User: The target is a Phasin domain-containing protein from Betaproteobacteria.
Target sequence: MSGWIGNSQAPEAVAEEATLSRFLEVGLQPVEARVAALERHGTDWLHTLIEEICEVEPPDAPNPAELAAWWGDLRANYTQWNQHLMQATLTLHEERQAEPISRFIGECPWRPLVDVARDVRAEVADAR
Starting nanobody, with residues numbered straight along the chain: QVQLVESGGGLVQAGGSLRLSCAASGFDLSSRQVWWYRQAPGKEREWVAAIDPITDQTWYADSVKGRFTISRDNAKNTVYLQMNSLKPEDTAVYYCNVYRASSSSSKRSYWGQGTQVTVSA

The predicted pose of the binder on its target:
């Protein structure tokens, strides 16, 4: 297949992609913009968004400002784990050592990053 | 649909320069790591460079450090590989790759068709 084309599976794939992209994009905005988004969409919206992509619990009964601050902290955590993924992938490519990426898979709370790590490990193994 | 298209390859004399492009459609490159690989005839595919679009950190294989620079333009949804001081051993098909561009489990990674770089002595 020369390119990936959406089909009957596309709505679910598009929703998950939109969920991650929305989390990352809005999480980069100033705290005031995050608060405005939570006031517009409700706090349950963010909780639902995160449950699909990360093994983490939101704060108990937060006001929008507390939730927006937590969102920013969580976004920073994603960035830190993404850096760990890159380093583990480089170790696999440069040193042919899979232990760091395997440890990453067991420890990282971010489902999208774990999925990437599994695919990287599998693809290198299949290539020889 | 998720697609990656490489361009910018060609024939160049040793010491010359080329800029490769990796243009994406169907997903946002600003949320995904982009990897450049190359494969010369009869050799295994080897990693060349990578960029973390979130932190703008870049990494390079030892064989290209100081000569190649990876960068991005989010407005064009494109990643570039600037290749300077080219050597005959840089001759290869160059590929960009993104792992899990979509959350669909049907594909582990997306690769372009590749772009040929030929460096003559």
Structures and outcomes alike are computed, not measured; each effect described here rests on how a structure prediction model scores the interface. The first design makes three changes to the binder: Q57->N in CDR2, and S104->Y and R108->D in CDR3. How does it compare with the start?

Reply: It is a poorer predicted binder, so the start remains the current lead. There, Q57 hydrogen-bonds to the target's Q83, R108 lies against the target's D119 and A122, and S104 has no steady contact. The new design's pose is too uncertain to say what the replacements touch. Charge may contribute, since D108 would bring a negative group towards the acidic D119, but with three changes made together none can be singled out.

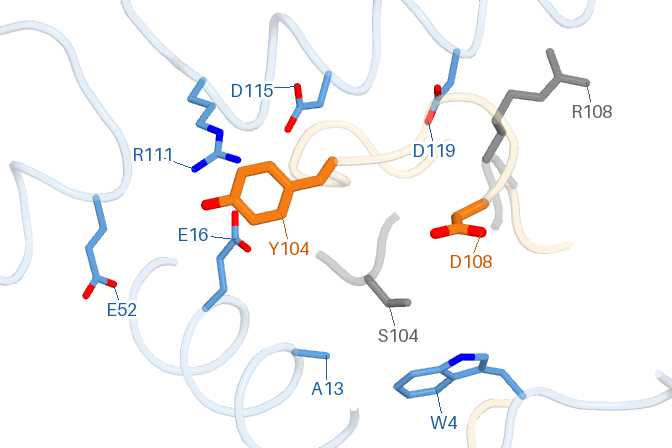
S104->Y and R108->D laid onto the earlier design's pose, with the old side chains gray, the new ones orange and target residues W4, A13, E16, E52, R111, D115 and D119 blue. The close-ups each come from a single predicted structure, whose polar contacts are dashed; only those that persist from model to model count as bonds in the text.

User: What if R108 in CDR3 becomes lysine instead, R108->K, with nothing else altered?

Reply: This design is predicted to bind worse than the current lead, which stays in place. R108 rests against the target's D119 and A122, while K108 comes without a pose reliable enough to read its contacts. Because this is a single change, the drop belongs to it. Lysine keeps the positive charge, so charge alone doesn't seem to be enough here; arginine's larger, flatter head group may suit this patch better.

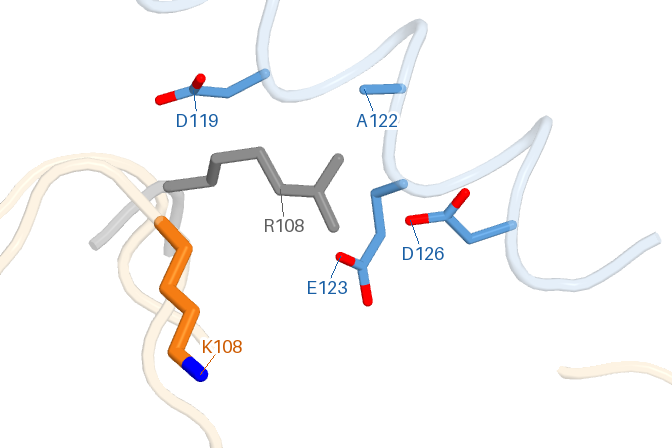
R108->K in close-up, with target residues D119, A122, E123 and D126.

User: The next design pairs F27->Y in CDR1 with D52->G in CDR2. What happens?

Reply: Predicted affinity is much lower, and the current lead is unchanged. In the lead, F27 only grazes the target's E17, whereas D52 hydrogen-bonds to the target's N82. Glycine has no side chain with which to make that bond, which may be part of the loss. The modelled pose is again too unsure to show what replaces it, and the pair doesn't separate the two effects.

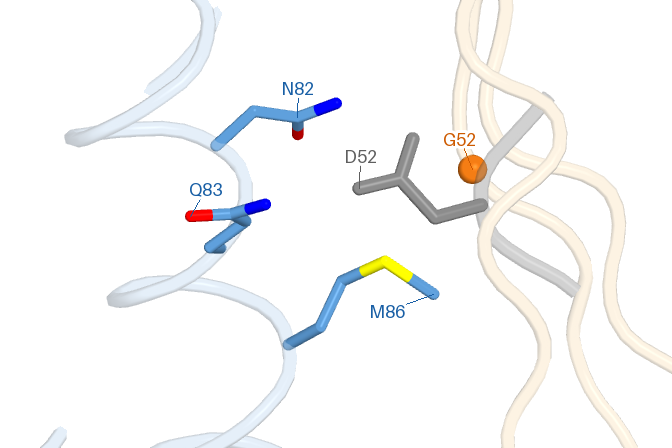
D52->G in close-up, with target residues N82, Q83 and M86.

User: Now a single change in CDR2, I54->F. Does the bulkier aromatic ring alter anything?

Reply: Hardly: it is predicted to bind about as well as the current lead, and it isn't carried forward. I54 sits against the target's Y78; F54 keeps that contact and adds the target's L24. In CDR3, S103 gives up its hydrogen bond to the target's E16, S102 makes one there instead, and the backbone of S103 now bonds to the target's D115. The contacts gained and lost may roughly cancel.

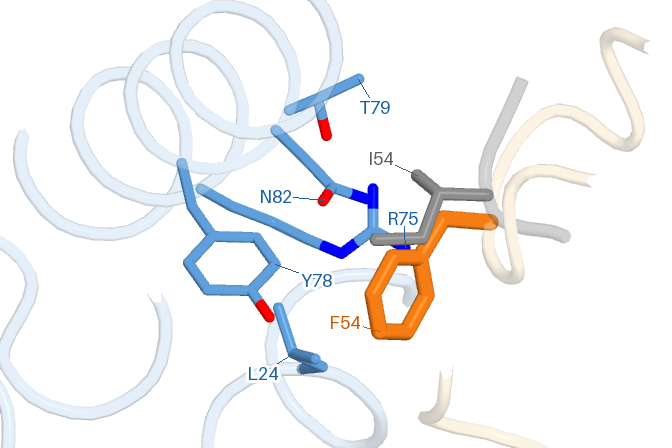
I54->F in close-up, with target residues L24, R75, Y78, T79 and N82.

User: F27->Y returns, this time alongside W59->Y in CDR2. How does that pair do?

Reply: It is expected to be neither a stronger nor a weaker binder, so the current lead stands. Y27 settles against the target's E17, which F27 merely brushed. Y59 still covers the target's M86 and L90, just as W59 did, although the pose shifts. Tyrosine is also aromatic, which may be why it can stand in for tryptophan at this spot. As F27->Y is tolerated in this pair, D52->G looks the likelier problem in the earlier one, though neither was tested alone.

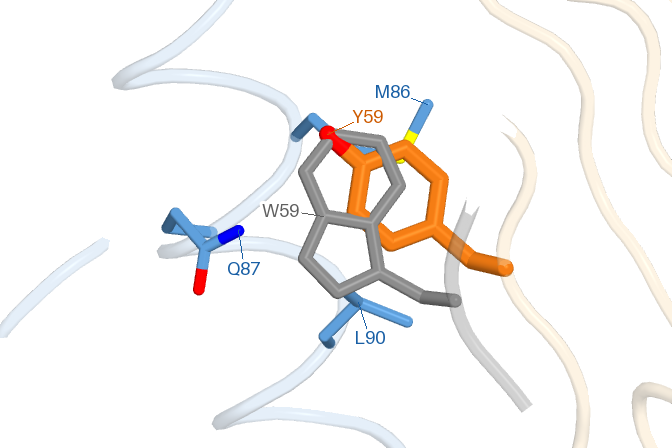
W59->Y in close-up, with target residues M86, Q87 and L90.

User: Back to position 54, with an acid this time: I54->D. What does the charge do?

Reply: This design is a better predicted binder and becomes the current lead. I54 had only its contact with the target's Y78. D54 forms a salt bridge with the target's R75, hydrogen-bonds to the target's T79 and N82, and also rests against T79, as the whole pose shifts. The likely reason is simple: a negative side chain suits a spot next to a positive arginine and polar neighbors better than an oily one does.

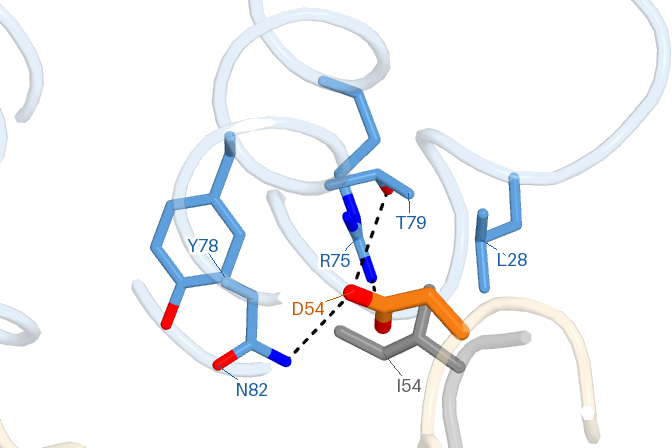
I54->D in close-up, with target residues L28, R75, Y78, T79 and N82.

User: On that new lead, P53->A in CDR2 is combined with S109->N in CDR3. Better or worse?

Reply: Worse: it is predicted to bind more weakly, and the lead with D54 is kept. A53 grazes the target's N82 just as P53 did. S109 hydrogen-bonds to the target's E123, but N109 has only light contact with the target's I5, D119 and E123. R108 also loses its salt bridge with D119. Those lost polar contacts at the end of CDR3 may explain the drop, though the two changes aren't separated.

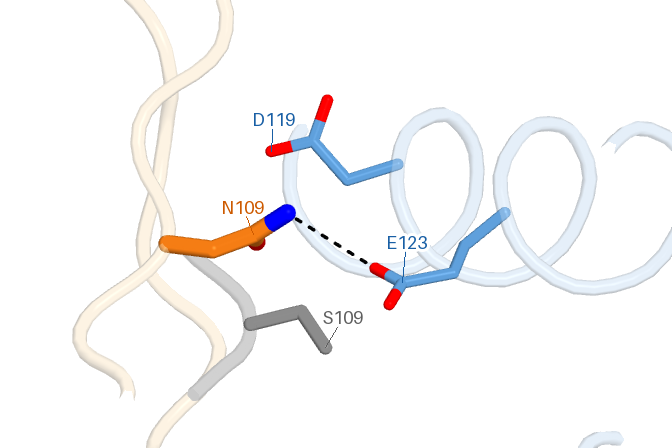
S109->N in close-up, with target residues D119 and E123.

User: S109->N comes up again, now with Q57->K in CDR2. Does the new partner matter?

Reply: The pair is predicted to bind far worse than the current lead, which doesn't change. In the lead, Q57 lightly touches the target's Q83, and S109 holds its hydrogen bond to the target's E123. Neither K57 nor N109 can be placed with any confidence in the new design. The contacts therefore don't explain the size of the fall, nor do they say which change causes it.

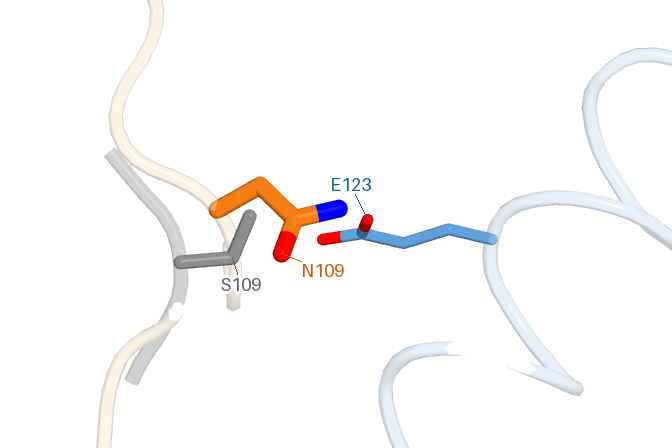
S109->N laid onto the earlier design's pose, with target residue E123.

User: Next is CDR1, with S31->I alone. What does an oily side chain do there?

Reply: Predicted affinity is about the same, so the current lead stays. S31 only skims the target's E25, while I31 nestles against the target's L24, a natural match between two oily side chains. The pose shifts as well: D52 gains a hydrogen bond to the target's Q83, but R108 loses its salt bridge with the target's D119. That loss may offset the gains.

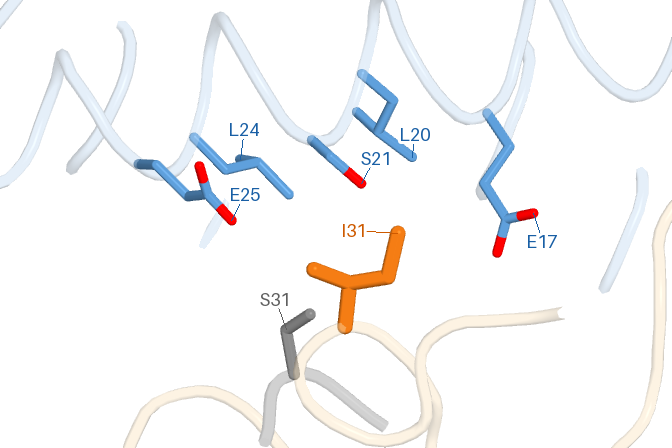
S31->I in close-up, with target residues E17, L20, S21, L24 and E25.

User: Three CDR3 changes follow: Y99->I, S102->N and S103->E. How does this design fare?

Reply: It is a poorer predicted binder, and the current lead remains. Y99 is a busy residue there, lying against the target's V116, V120 and E123 and hydrogen-bonding to E123. S102 lightly touches the target's L20 and P112, and the backbone of S103 bonds to the target's R111. No trustworthy pose shows what the new side chains do. Isoleucine can't make tyrosine's side-chain hydrogen bond, which may hurt, but the three changes can't be told apart.

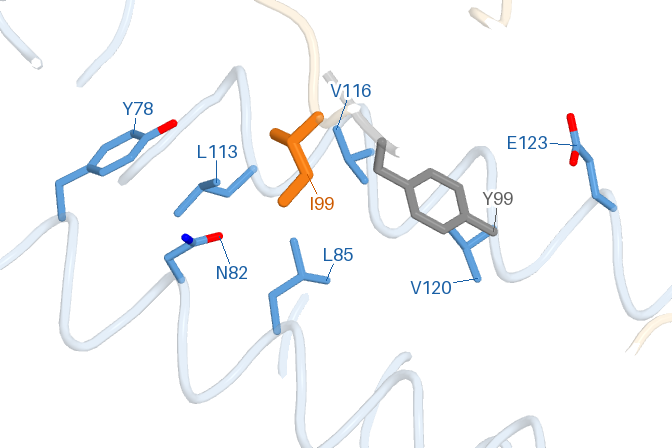
Y99->I in close-up, with target residues Y78, N82, L85, L113, V116, V120 and E123.

User: Now S31->I and S109->N appear together, along with Q33->N in CDR1. What is the result?

Reply: This design is predicted to bind better and takes over as the current lead. I31 sits against the target's S21 and L24. N33 keeps what Q33 had, a hydrogen bond to the target's N82 and contact with M86, and N109 keeps S109's hydrogen bond to the target's E123. The extra oily contact at 31 may help, but S31->I alone made no difference on the earlier lead, so the gain belongs to the set.

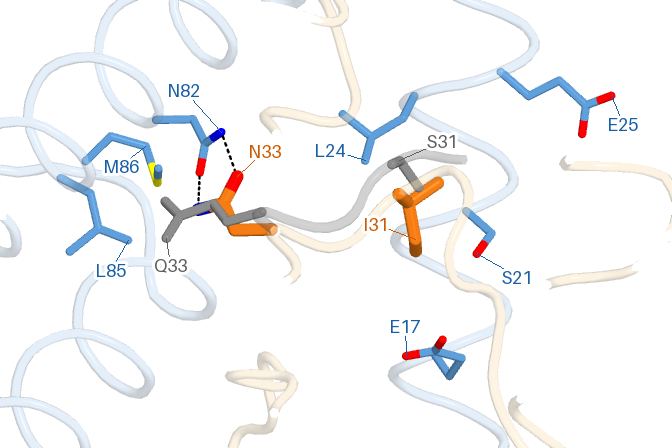
Q33->N and S31->I in close-up, with target residues E17, S21, L24, E25, N82, L85 and M86.

User: With isoleucine now at 31, the next design trims it, I31->V, and adds S104->Y in CDR3. What follows?

Reply: It is expected to be a much weaker binder, so the lead keeps I31 and S104. V31 touches the target's L24 and E25 but no longer S21. Y104 lies on the target's E16, in place of S104's hydrogen bond to the target's Q9. D52 gains a bond to the target's N82, yet W35 leaves H93, W111 loses all its contact with E123, and the binder's D62 ends up near the like-charged E94 of the target. Those losses plausibly outweigh the gain; which change sets them off is unclear.

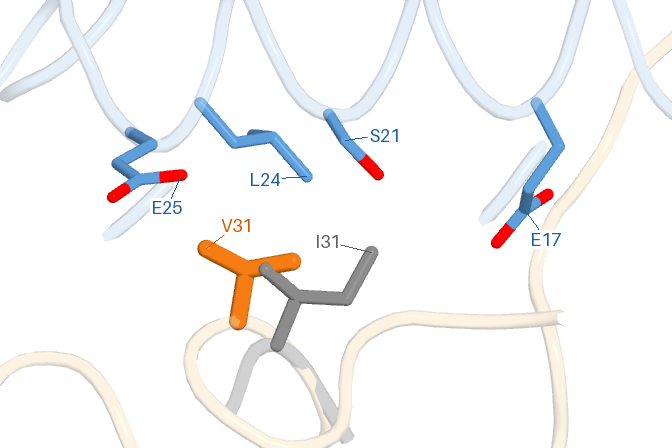
I31->V in close-up, with target residues E17, S21, L24 and E25.

User: And I31->M, on its own?

Reply: It too is predicted to bind worse, and the current lead is kept. M31 reaches the target's L24, E25 and L28, so position 31 itself isn't short of contacts. Elsewhere, though, W111 again loses its hydrogen bond and its packing with the target's E123. That distant loss may count for more than the extra reach of methionine.

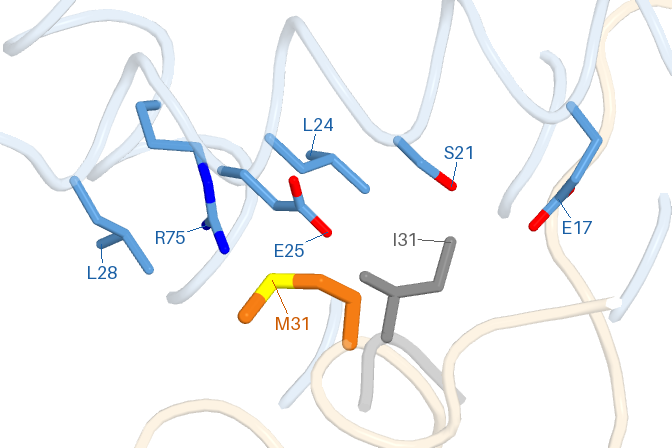
I31->M in close-up, with target residues E17, S21, L24, E25, L28 and R75.

User: Staying in CDR1, D28->T is also a single change. What does it do?

Reply: It is predicted to bind more tightly, and becomes the current lead. The backbone of residue 28 bonds to the target's E17 before and after. T28 adds a hydrogen bond to the target's S21, and nearby S30 gains one to the target's E25. Removing a negative charge from a stretch that faces the acidic E17 and E25 probably helps as well.

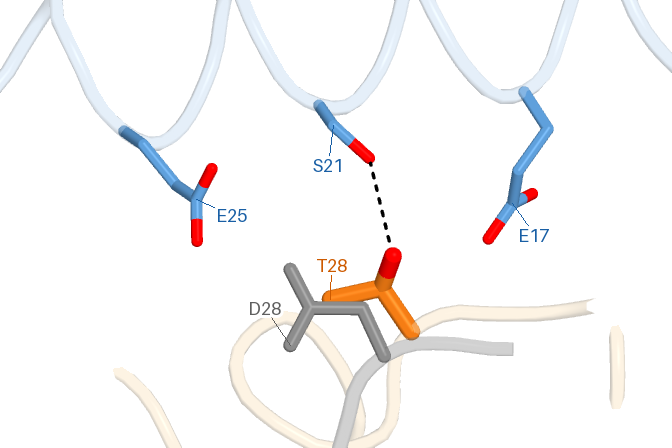
D28->T in close-up, with target residues E17, S21 and E25.

User: What about W35->M, a single change at the CDR1 tryptophan?

Reply: Predicted affinity is far lower, so W35 stays in the current lead. W35 covers the target's M86 and T89, while M35 keeps only M86. The pose shifts, and I31 loses its contact with the target's L20. Methionine is oily too, but it is smaller and not aromatic, so it probably fills this central spot less well.

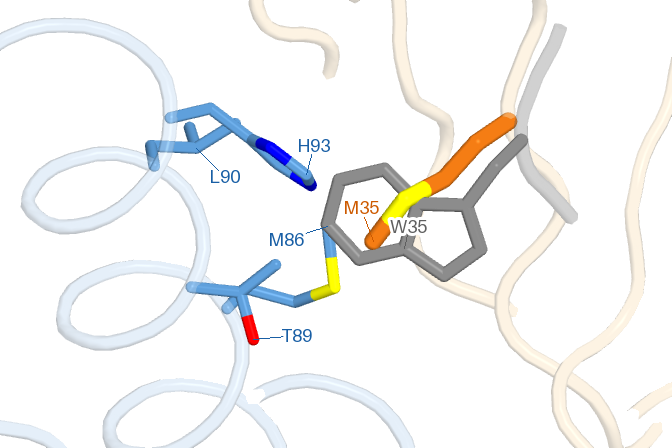
W35->M in close-up, with target residues M86, T89, L90 and H93.

User: Another triple: S30->T and R32->K in CDR1, with S103->G in CDR3. Where does it land?

Reply: Below the current lead, as a poorer predicted binder, so nothing is carried forward. T30 loses S30's hydrogen bond to the target's E25, and K32 only grazes the target's E17, with which R32 forms a salt bridge. The backbone bond from T28 to E17 goes too, while G103 makes just a slight contact with E16. Fewer polar links to the target's acidic residues may be the cause, but no one change can be blamed.

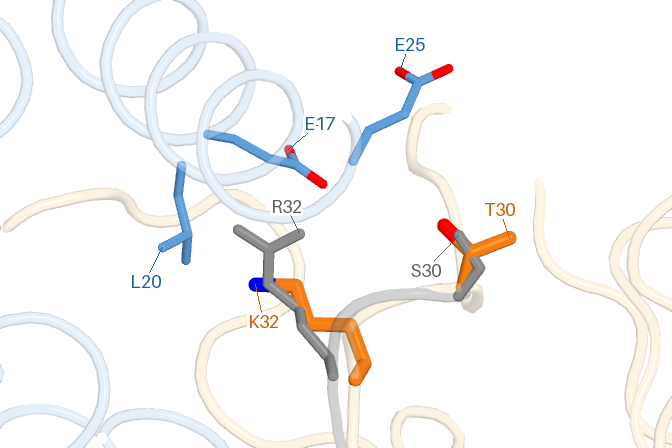
R32->K and S30->T in close-up, with target residues E17, L20 and E25.

User: P53->A is tried again, now with A101->L in CDR3. How does this pair compare?

Reply: It is a better predicted binder and becomes the current lead. A53 touches the target's N82 as lightly as P53 did. A101 sat against the target's P112; L101 lies instead against the target's E17, L20 and L24, and its backbone bonds to E17. W47 gains a hydrogen bond to the target's E94, whereas T28's bond to E17, I31's contact with L20 and R45's salt bridge with E123 are lost. Leucine's larger oily side chain probably suits L20 and L24, though the pair leaves the credit shared.

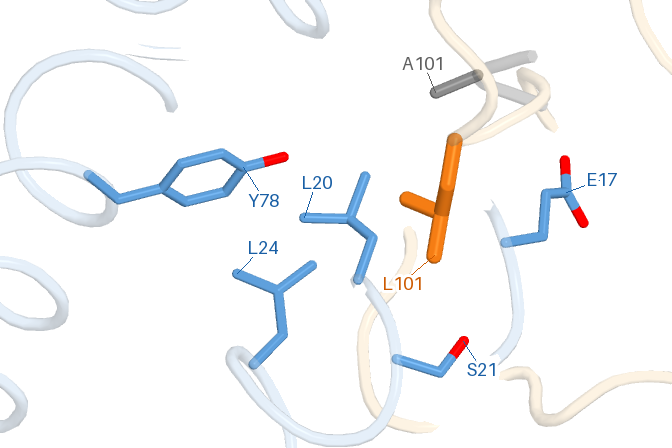
A101->L, with the old binder laid onto the new pose and target residues E17, L20, S21, L24 and Y78.

User: Then R32->N in CDR1 with D56->G in CDR2. Does giving up the arginine cost anything?

Reply: Apparently not: the design is predicted to bind better and is the new lead. N32 no longer reaches the target, so R32's salt bridge with the target's E17 goes, but R100 in CDR3 now forms one with that same residue. Position 56 has no steady contact either way. L101 regains the target's P112 and leaves L20, and D54 drops its bond to T79. E17 still meets a positive charge, which may be why losing R32 is tolerated; the contacts don't show where the gain comes from.

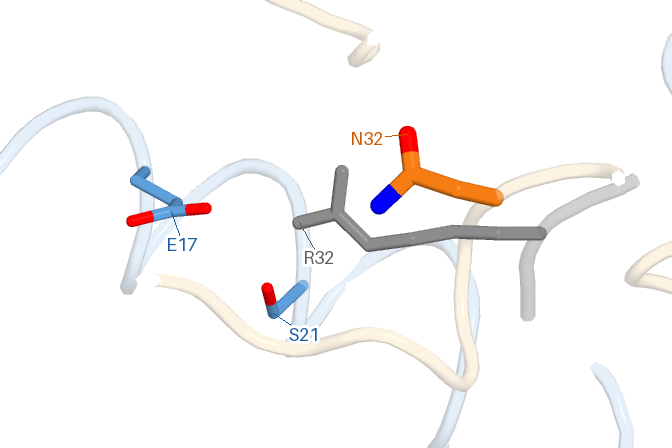
R32->N in close-up, with target residues E17 and S21.

User: Which design is the overall best, then?

Reply: That one. It is predicted to bind far better than the start, with a confident modelled interface, and it carries nine changes: D28->T, S31->I, R32->N, Q33->N, P53->A, I54->D, D56->G, A101->L and S109->N.
Final sequence: QVQLVESGGGLVQAGGSLRLSCAASGFTLSINNVWWYRQAPGKEREWVAAIDADTGQTWYADSVKGRFTISRDNAKNTVYLQMNSLKPEDTAVYYCNVYRLSSSSSKRNYWGQGTQVTVSA

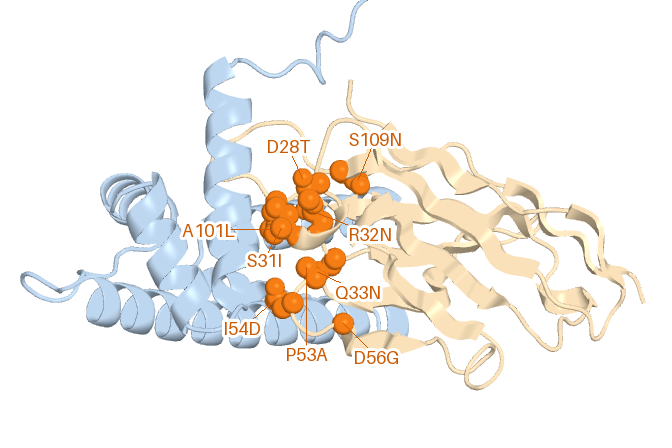
The whole final complex, with the target pale blue, the binder pale orange and the side chains that differ from the start shown as orange spheres.

User: So what does this target want from a binder?

Reply: The predictions favor an oily, aromatic center ringed by well-placed charges. In the center, W35 covers the target's M86, T89, L90 and H93, and replacing it with methionine is strongly disfavored. W47 and W59 extend that surface; tyrosine at 59 looks tolerable, judging from one paired test. Y99 lies against V116, D119 and V120, and isoleucine there appeared only in a losing triple.

Around the center, charge should oppose charge. An acid at 54 is the clearest case: D54 meets the target's R75, where isoleucine and phenylalanine do less well. Arginine is favored at 108, facing D119, since even lysine does worse. E17 also seems to welcome a positive partner, which can come from position 100 instead of 32.

At the CDR1 edge, threonine is preferred to aspartate at 28, and isoleucine at 31 fits beside L24. Methionine there is disfavored, and valine fell far behind in a pair. Leucine at 101 offers more oily surface, but its benefit was seen only together with P53->A. Asparagine at 33 keeps the link to N82, and at 109 it can bond to E123 as serine does, though its results varied with its partners.

What to avoid, on these predictions, is acid facing the target's E17, E25 or D119, a smaller, non-aromatic side chain at 35 and, more tentatively, glycine at 52. It also pays to look beyond the changed residue: several weaker designs kept good local contacts but lost others across the interface.